# Fitting a helical minibinder to a Pseudoxanthomonas response regulator

This site on a Pseudoxanthomonas response regulator posed a problem of mixed chemistry: a binder had to cover a greasy helical patch while accommodating nearby carboxylates and a loop flanked by lysine and arginine. All structures were model-generated, and effects on binding were predicted from them rather than measured.

Target sequence: MSTATMPMILVVEDDQGAREIAAMILEAEGYRVLAANGGMQALDLLSGSEQVDLIFSDINMPGGMDGIQLARRIADLAGQLPVVLTSGHSLNSFRDFPTNAAFLAKPYNRQALLGAMRQHLSA

Starting binder: HRTPAELADFIVRLSRRVYTDPRQAQTYINLYEDMLEVVEEMGDPALAAKFSRIANRQIAKLRRLLQ

Modelled complex:
């Protein structure tokens, strides 16, 4: 992890307002941000030229790929890429939660979001 | 890094959001409240005042969804 370039976070969130607010909070902290409106767009961005250092994704997303499916695809494609999943449902409600993913409960705030980023980017 | 013009445009888009899902409301409230701090730290009082008015209006609507 280079100290000269800020990490790139891919934010995956189907709600435009939540996506833009999360991106702005992360950018204000100095992170670089890519944003996707769902799991398929997230995979398209991961195939691009920018290196992504962490994925922050909602679990409950319409459009064919939810956040758990996305995390599993990322484990297959790029096994060491950290994934933080967020949901209003408790972690205990998810059977076979992906081992490559961490969990951030909703409702979260700026402190919790930034804490999760720091925890999982400091490998 | 967002410019003041980009922030103003973003604030206008936030003012137009209509919230209908009460399950998401508390997260949006938290984020709006935290964004007030972020905008204030940028040191543009006019922009901070504009964001505060819009954020408080949106927070009031969101709190109604929680009732």
């Amino acid at each position: 992890m280079s100290t000269a370039t800020m990490p790139m976070i891919l934010v995956v969130e189907d709600d435009q307002g939540a996506r833009e607010i999360a991106a702005m909070i992360l950018e204000a902290e100095g992170y670089r941000v890519l944003a996707a409106n769902g799991g398929m767009q997230a995979l398209d961005l991961l195939s691009g030229s920018e290196q992504v250092d962490l994925i922050f994704s909602d679990i409950n997303m319409p459009g064919g790929m939810d956040g758990i499916q996305l995390a599993r695809r990322i484990a297959d494609l790029a096994g060491q890429l950290p994934v933080v999943l967020t949901s209003g449902h408790s972690l205990n409600s998810f059977r076979d939660f992906p081992t490559n993913a961490a969990f951030l409960a909703k409702p979260y705030n700026r402190q919790a979001l930034l804490g999760a980023m720091r925890q999982h980017l400091s490998a | 890094h967002r410019t003041p013009a980009e922030l103003a445009d973003f604030i206008v888009r936030l003012s137009r959001r209509v919230y209908t899902d009460p399950r998401q409301a508390q997260t949006y409230i938290n984020l709006y409240e935290d964004m007030l701090e972020v905008v204030e730290e940028m040191g543009d009082p006019a922009l901070a005042a504009k964001f505060s008015r819009i954020a408080n209006r949106q927070i009031a609507k969101l709190r109604r969804l929680l009732q």

The 67-residue binder laid helices 1 and 2 across target Ile21 and Met24. Its arginines paired with target Asp15, Glu20 and Glu27, while helix 2 followed the target stretch from Lys106 to Arg110. In each round, a script made replacements in the parent, meaning the best design up to that point.

## The hydrophobic patch and its flanks

Round 1 introduced p.Met35Gly in helix 2, and predicted affinity increased greatly. Binder Met35 had rested against target Met24, whereas glycine only grazed target Ile21, Met24 and Ile25. The surrounding contacts shifted: binder Leu14 reached target Gly17, binder Leu31 reached target Ala18, and binder Val38 met target Met24, which lost its packing with binder Arg2 and Leu7.

Glycine usually costs a helix some stability, but removing the side chain probably let the neighbouring residues settle more closely onto the patch. This design became the parent.

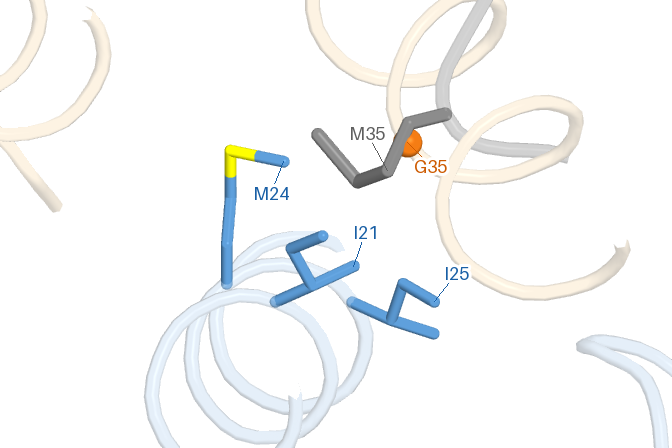
The p.Met35Gly replacement, with the old side chain in gray, the new residue in orange, and target Ile21, Met24 and Ile25 in blue. Each close-up shows one of several predicted models, with close polar atoms joined by dashes; the text follows the consensus of the predictions, so the two can differ.

Round 2 combined p.Arg13Glu/p.Arg17Glu/p.Thr27Phe/p.Met42Glu, for a large predicted loss. In the parent, Arg13 and Arg17 of helix 1 formed salt bridges with target Glu20 and Asp15. On helix 2, Thr27 lay against target Pro107 and Tyr108, and Met42 against target Met24. The variant could not be placed reliably, so its contacts were unknown. Turning acids toward an acidic edge was a plausible cause, though no replacement was isolated.

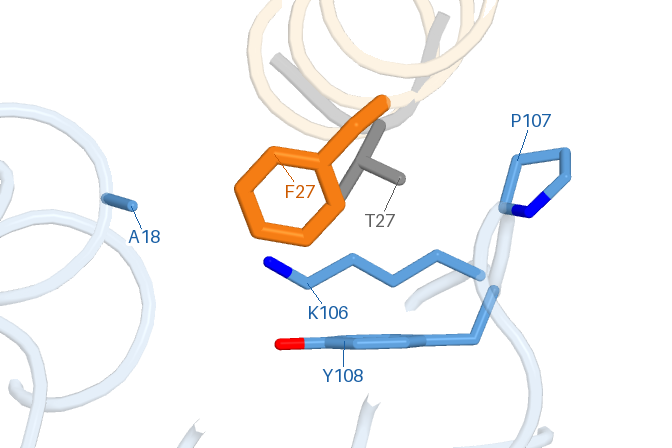
The p.Thr27Phe replacement beside target Ala18, Lys106, Pro107 and Tyr108.

In round 3, p.Tyr28Phe/p.Leu31Ala/p.Asp34Glu/p.Glu41Arg badly underperformed the parent in silico. All lay in helix 2, where Tyr28 had covered target Asp15 and Ala18, and Leu31 target Ala18 and Ile21. Binder Asp34 had hydrogen-bonded to the backbone of target Arg110, whose charge was paired with binder Glu41. No trustworthy pose emerged. Shrinking a central leucine, lengthening the aspartate or setting arginine against arginine could each have contributed.

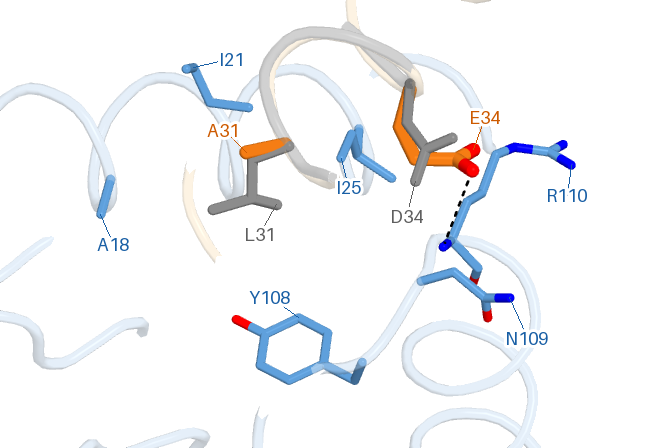
The p.Leu31Ala/p.Asp34Glu replacements among target Ala18, Ile21, Ile25, Tyr108, Asn109 and Arg110.

With p.Arg13Met/p.Thr27Phe/p.Tyr32Leu/p.Val38Asp in round 4, predicted affinity was far lower. Binder Arg13 had paired with target Glu20, binder Thr27 had touched the target loop, and binder Tyr32 had leaned on target Ile21. Binder Val38 had nestled among target Met24, Ile25, Ala28 and Arg110. The new arrangement was uncertain, but methionine could not keep the salt bridge, and burying aspartate in the valine's mostly nonpolar surroundings would probably have been costly.

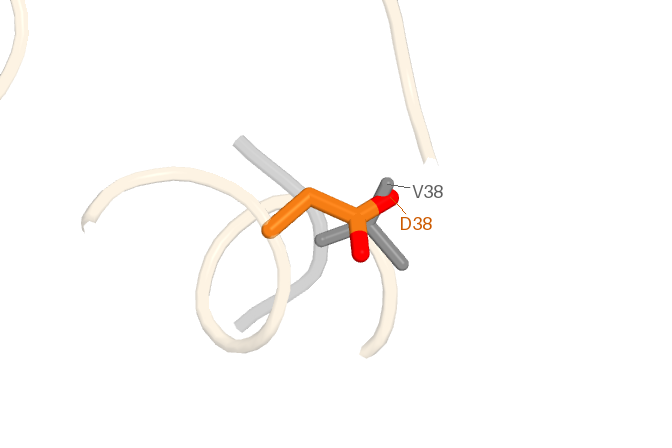
The p.Val38Asp replacement, with the old binder overlaid on the new pose and no target residue near enough to draw.

Round 5 made p.Arg2Tyr/p.Gln26His/p.Tyr28Arg/p.Val38Leu, and the result was expected to be a much weaker binder. The parent used Arg2 to pair with target Glu27, Gln26 to touch target Pro107, Tyr28 to cover target Asp15 and Ala18, and Val38 to fill the space by target Met24 and Ile25. Without a dependable pose, the lost charge pair, the lost ring at position 28 and crowding at position 38 were only candidate explanations. The parent still carried p.Met35Gly alone.

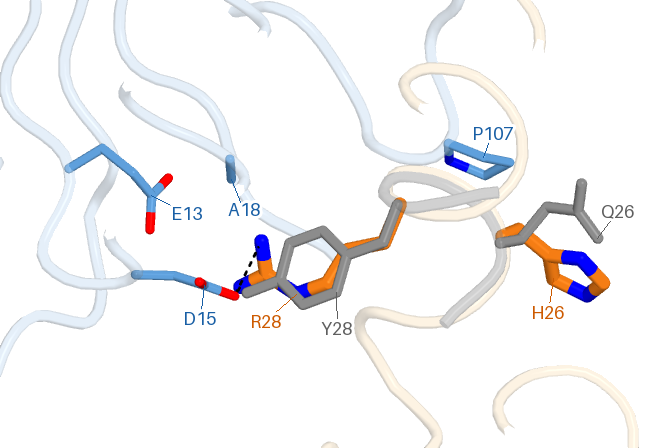
The p.Gln26His/p.Tyr28Arg replacements with target Glu13, Asp15, Ala18 and Pro107.

## The acidic edge and the face of helix 2

Round 6 tested p.Arg17Ser in the loop after helix 1, and predicted affinity was about unchanged. The arginine had lain against target Asp15 and formed a salt bridge with it, while serine merely brushed target Gly17. Binder Thr27 also slipped off target Pro107. The bridge apparently contributed little on balance, as can happen when water competes for exposed charges. The parent was kept.

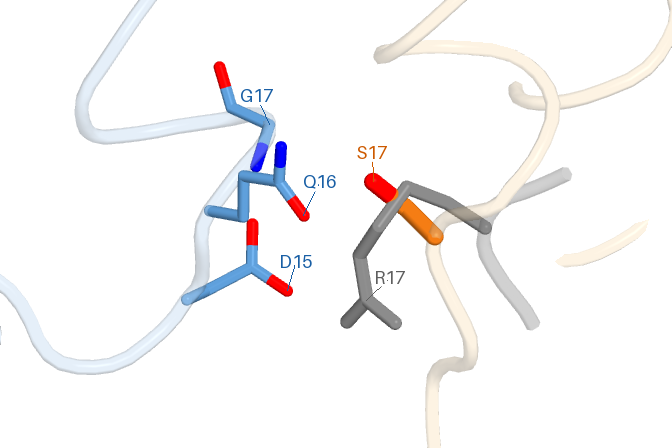
The p.Arg17Ser replacement near target Asp15, Gln16 and Gly17.

In round 7, p.Phe10Glu/p.Arg17Glu/p.Thr27Phe/p.Glu37Ala decreased predicted affinity steeply. Binder Phe10 had spread from helix 1 over target Glu20, Ile21 and Met24. Binder Arg17 and Glu37 had paired with target Asp15 and Arg110, respectively, and binder Thr27 had met the target loop. The modelled placement was unreliable. Exchanging a broad hydrophobic ring for an acid beside target Glu20 looked particularly unfavorable, but its share of the loss could not be separated out.

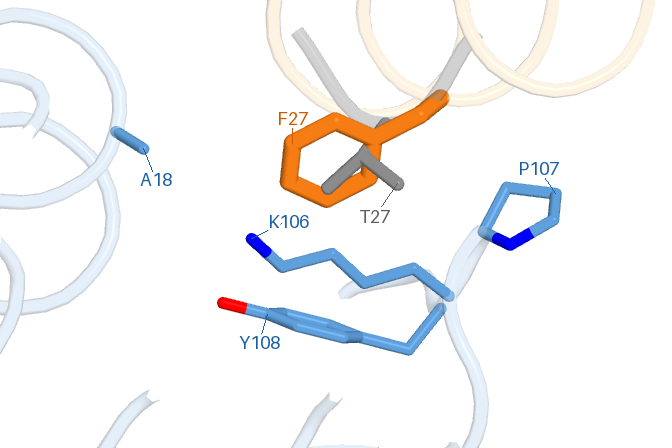
Target Ala18, Lys106, Pro107 and Tyr108 around the p.Thr27Phe replacement.

Round 8 put p.Arg2Asp into the binder's N-terminal loop, giving a predicted loss. Arginine had formed a salt bridge with target Glu27, and aspartate now held a negative charge near that same carboxylate. Attraction turning into repulsion was the likely explanation, and the parent kept its arginine.

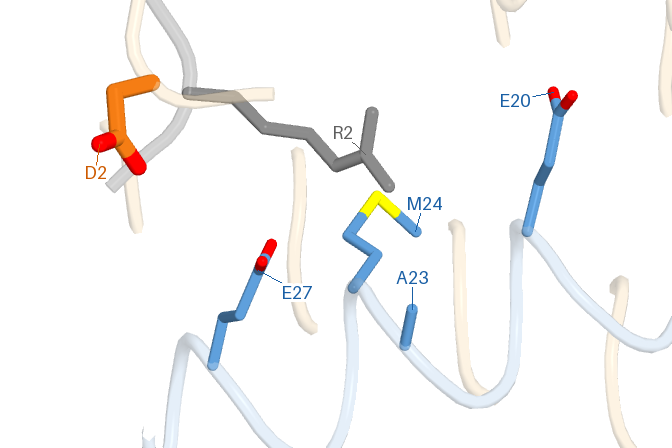
The p.Arg2Asp replacement alongside target Glu20, Ala23, Met24 and Glu27.

For p.Gln26Leu in round 9, predicted affinity was lower. Both side chains reached target Pro107 from helix 2, so the differences lay nearby. Binder Thr27 traded target Tyr108 for target Lys106, and binder Asn30 lost its packing against target Asn109. Leucine may have shifted how the helix met the loop, with no benefit from its extra hydrophobicity. It was not retained.

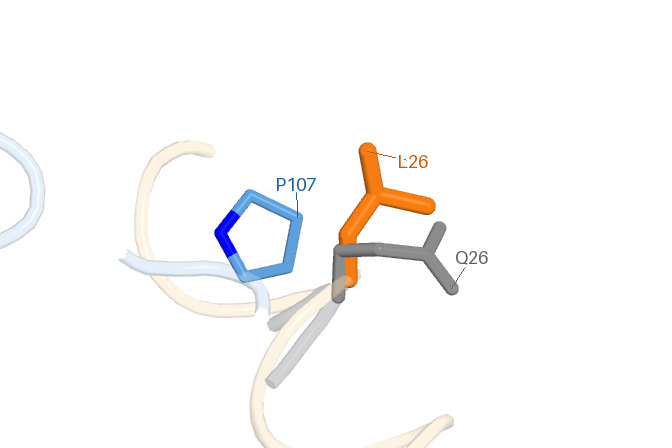
The p.Gln26Leu replacement next to target Pro107.

Round 10 brought p.Tyr32Met, which underperformed by a wide margin in silico. Methionine still touched target Ile21, as tyrosine had. Binder Tyr28 gained a hydrogen bond to target Asp15, and binder Leu31 left target Ala18 for target Ile25 and Tyr108. Meanwhile, binder Leu14 lost target Gly17, and binder Glu37 lost its bridge to target Arg110.

These mixed changes did not readily explain so large a drop. The rigid ring may have supported the binder's helices in a way that a flexible side chain could not. Tyrosine stayed.

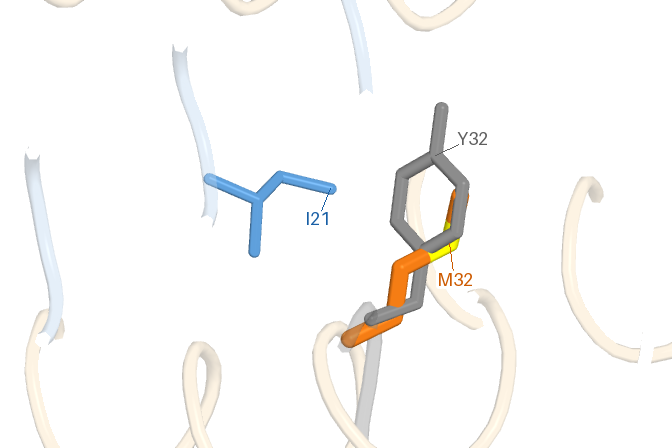
The p.Tyr32Met replacement beside target Ile21.

## The periphery and helix 3

In round 11, p.Arg23Thr increased predicted affinity. The arginine, early in helix 2, had only skimmed target His89, and threonine had no consistent target partner. Removing a long, charged side chain from the periphery may have helped, but the contacts did not establish why. This design became the parent, carrying p.Arg23Thr/p.Met35Gly.

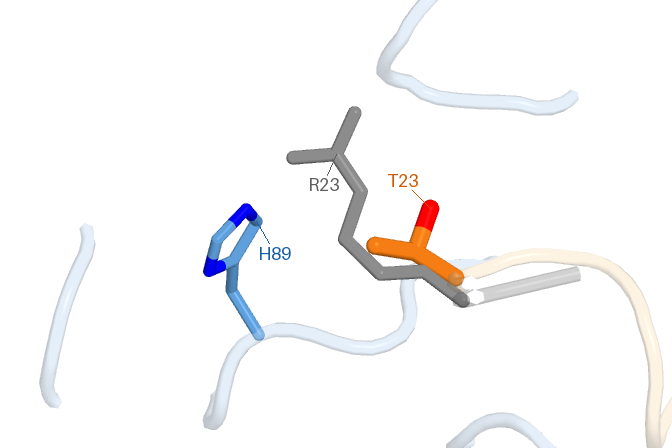
The p.Arg23Thr replacement with target His89.

Round 12 placed p.Gln58Arg in helix 3, and predicted affinity decreased sharply. Neither residue made steady contact with the target, so the interface offered no direct explanation. An effect on the binder's own fold was possible, and the replacement was dropped.

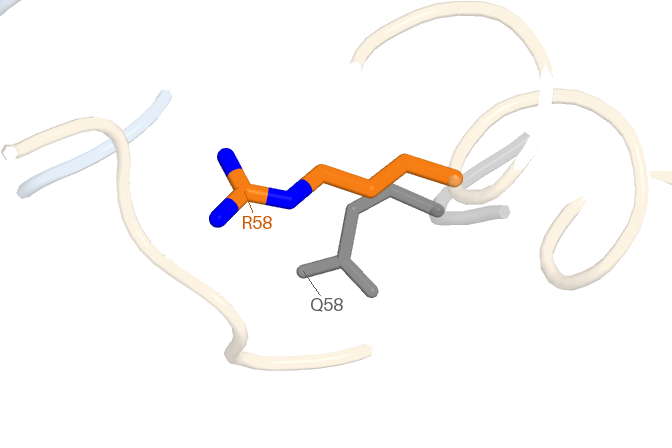
The p.Gln58Arg replacement, with no target residue close enough to show.

The round 13 design, bearing p.Ile54Thr, was expected to be a weaker binder than the parent. This helix 3 position had no lasting target contact before or after. A smaller, more polar side chain might have loosened packing within the binder, although that remained a guess. The parent was unchanged.

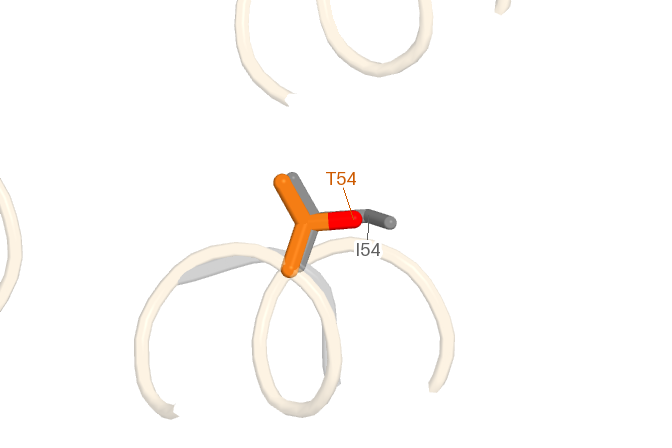
The p.Ile54Thr replacement, with no target residue in drawing range.

## The target loop and the helical scaffold

Round 14 combined p.Gln24Glu/p.Thr27Phe/p.Tyr28Phe/p.Glu37Ala in helix 2 and outperformed the parent in silico. Binder Phe27 kept the threonine's contacts with target Pro107 and Tyr108 and extended to target Ala18 and Lys106. Binder Phe28 stayed on target Asp15 but left target Ala18. Binder Glu24 lost the glutamine's hydrogen bond and packing with target Lys106, and binder Ala37 scarcely reached target Arg110, giving up the salt bridge.

Elsewhere, binder Arg2 took over the pairing with target Glu20 from binder Arg13, which now hydrogen-bonded to target Gln16. Binder Phe10 gained target Gly17, while binder Leu14 lost target Gly17 and Ile21.

A ring spanning the target's helix and loop plausibly outweighed the lost polar contacts, but the gain belonged to the whole set, which passed into the new parent. Since p.Thr27Phe had also appeared in rounds 2, 4 and 7, those losses probably depended on its companions.

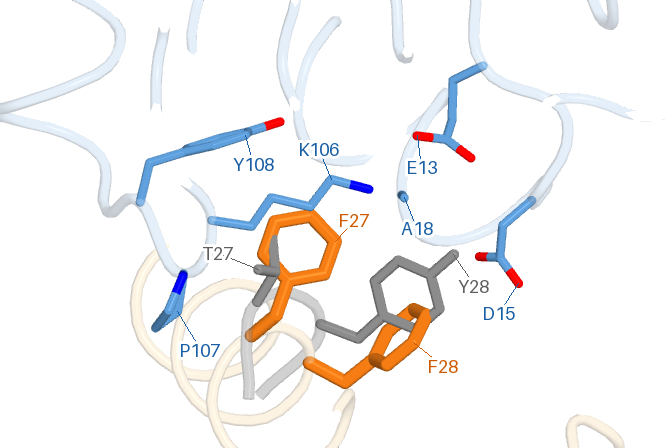
The p.Thr27Phe/p.Tyr28Phe replacements amid target Glu13, Asp15, Ala18, Lys106, Pro107 and Tyr108.

Round 15 applied p.Phe10Glu/p.Phe28Tyr/p.Gly35Phe/p.Leu65Ile, with a large predicted loss. Binder Phe10 had covered target Gly17, Glu20, Ile21 and Met24, and binder Phe28 had touched target Asp15. Binder Gly35 had just grazed the hydrophobic patch, while Leu65 in helix 3 had no regular target partner. No convincing pose was found. An acid at position 10 and renewed bulk at position 35 were reasonable suspects, in line with rounds 7 and 1, and the parent stood.

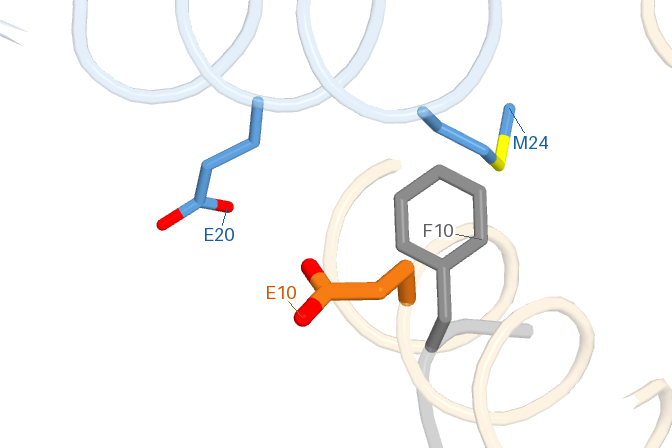
The p.Phe10Glu replacement near target Glu20 and Met24, with the old binder overlaid on the new pose.

Round 16 tried p.Gln58Arg on the updated parent, and predicted affinity was again far lower. Position 58 still had no steady target contact with either side chain. Binder Val39 picked up target Met24, and binder Arg13 lost its hydrogen bond to target Gln16. Those modest shifts hardly accounted for the result, but a loss in both backgrounds suggested an indirect cost of arginine here.

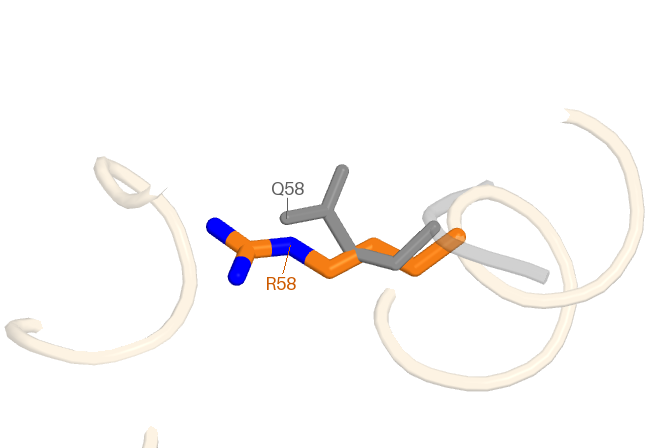
The p.Gln58Arg replacement, without any target residue near enough to include.

## What the interface asked of a binder

The best design came from round 14 and carried p.Arg23Thr/p.Gln24Glu/p.Thr27Phe/p.Tyr28Phe/p.Met35Gly/p.Glu37Ala. Its interface was modelled with confidence, and its predicted affinity was far higher than that of the starting binder.

Final binder: HRTPAELADFIVRLSRRVYTDPTEAQFFINLYEDGLAVVEEMGDPALAAKFSRIANRQIAKLRRLLQ

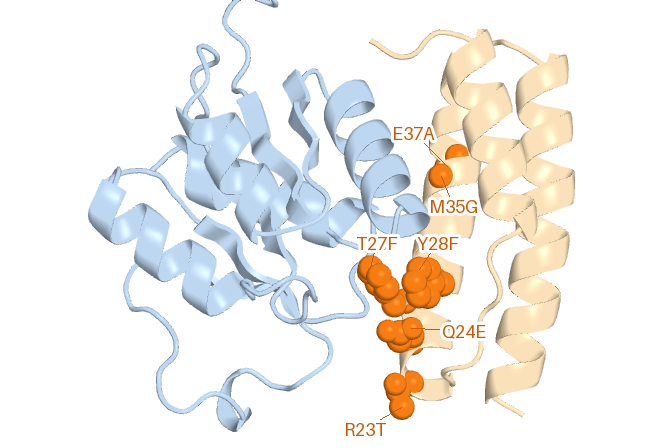
The whole final complex, with the target in pale blue, the binder in pale orange, and side chains that differ from the start as orange spheres.

The predictions favored a close hydrophobic fit over target Ala18, Ile21, Met24 and Ile25, supplied by binder Phe10, Leu31 and Val38, with glycine at binder position 35 apparently making room. Tyrosine was preferred to methionine at binder position 32. Phenylalanines at binder positions 27 and 28 were favored as part of a set, the former spanning target helix and loop. Along that loop, binder Gln26 met target Pro107, while binder Asn30 and Asp34 hydrogen-bonded to the backbone of target Tyr108 and Arg110.

At the edges, the favored design matched charges, with binder Arg2 facing target Glu20 and Glu27, and binder Glu41 facing target Arg110. The bridge from binder Arg17 appeared dispensable, and threonine was preferred to arginine at binder position 23. The predictions disfavored binder Asp2, Leu26 and Met32, as well as combinations that put acids on the hydrophobic patch or against the acidic edge. They also favored keeping binder Ile54 and Gln58, even though neither steadily touched the target.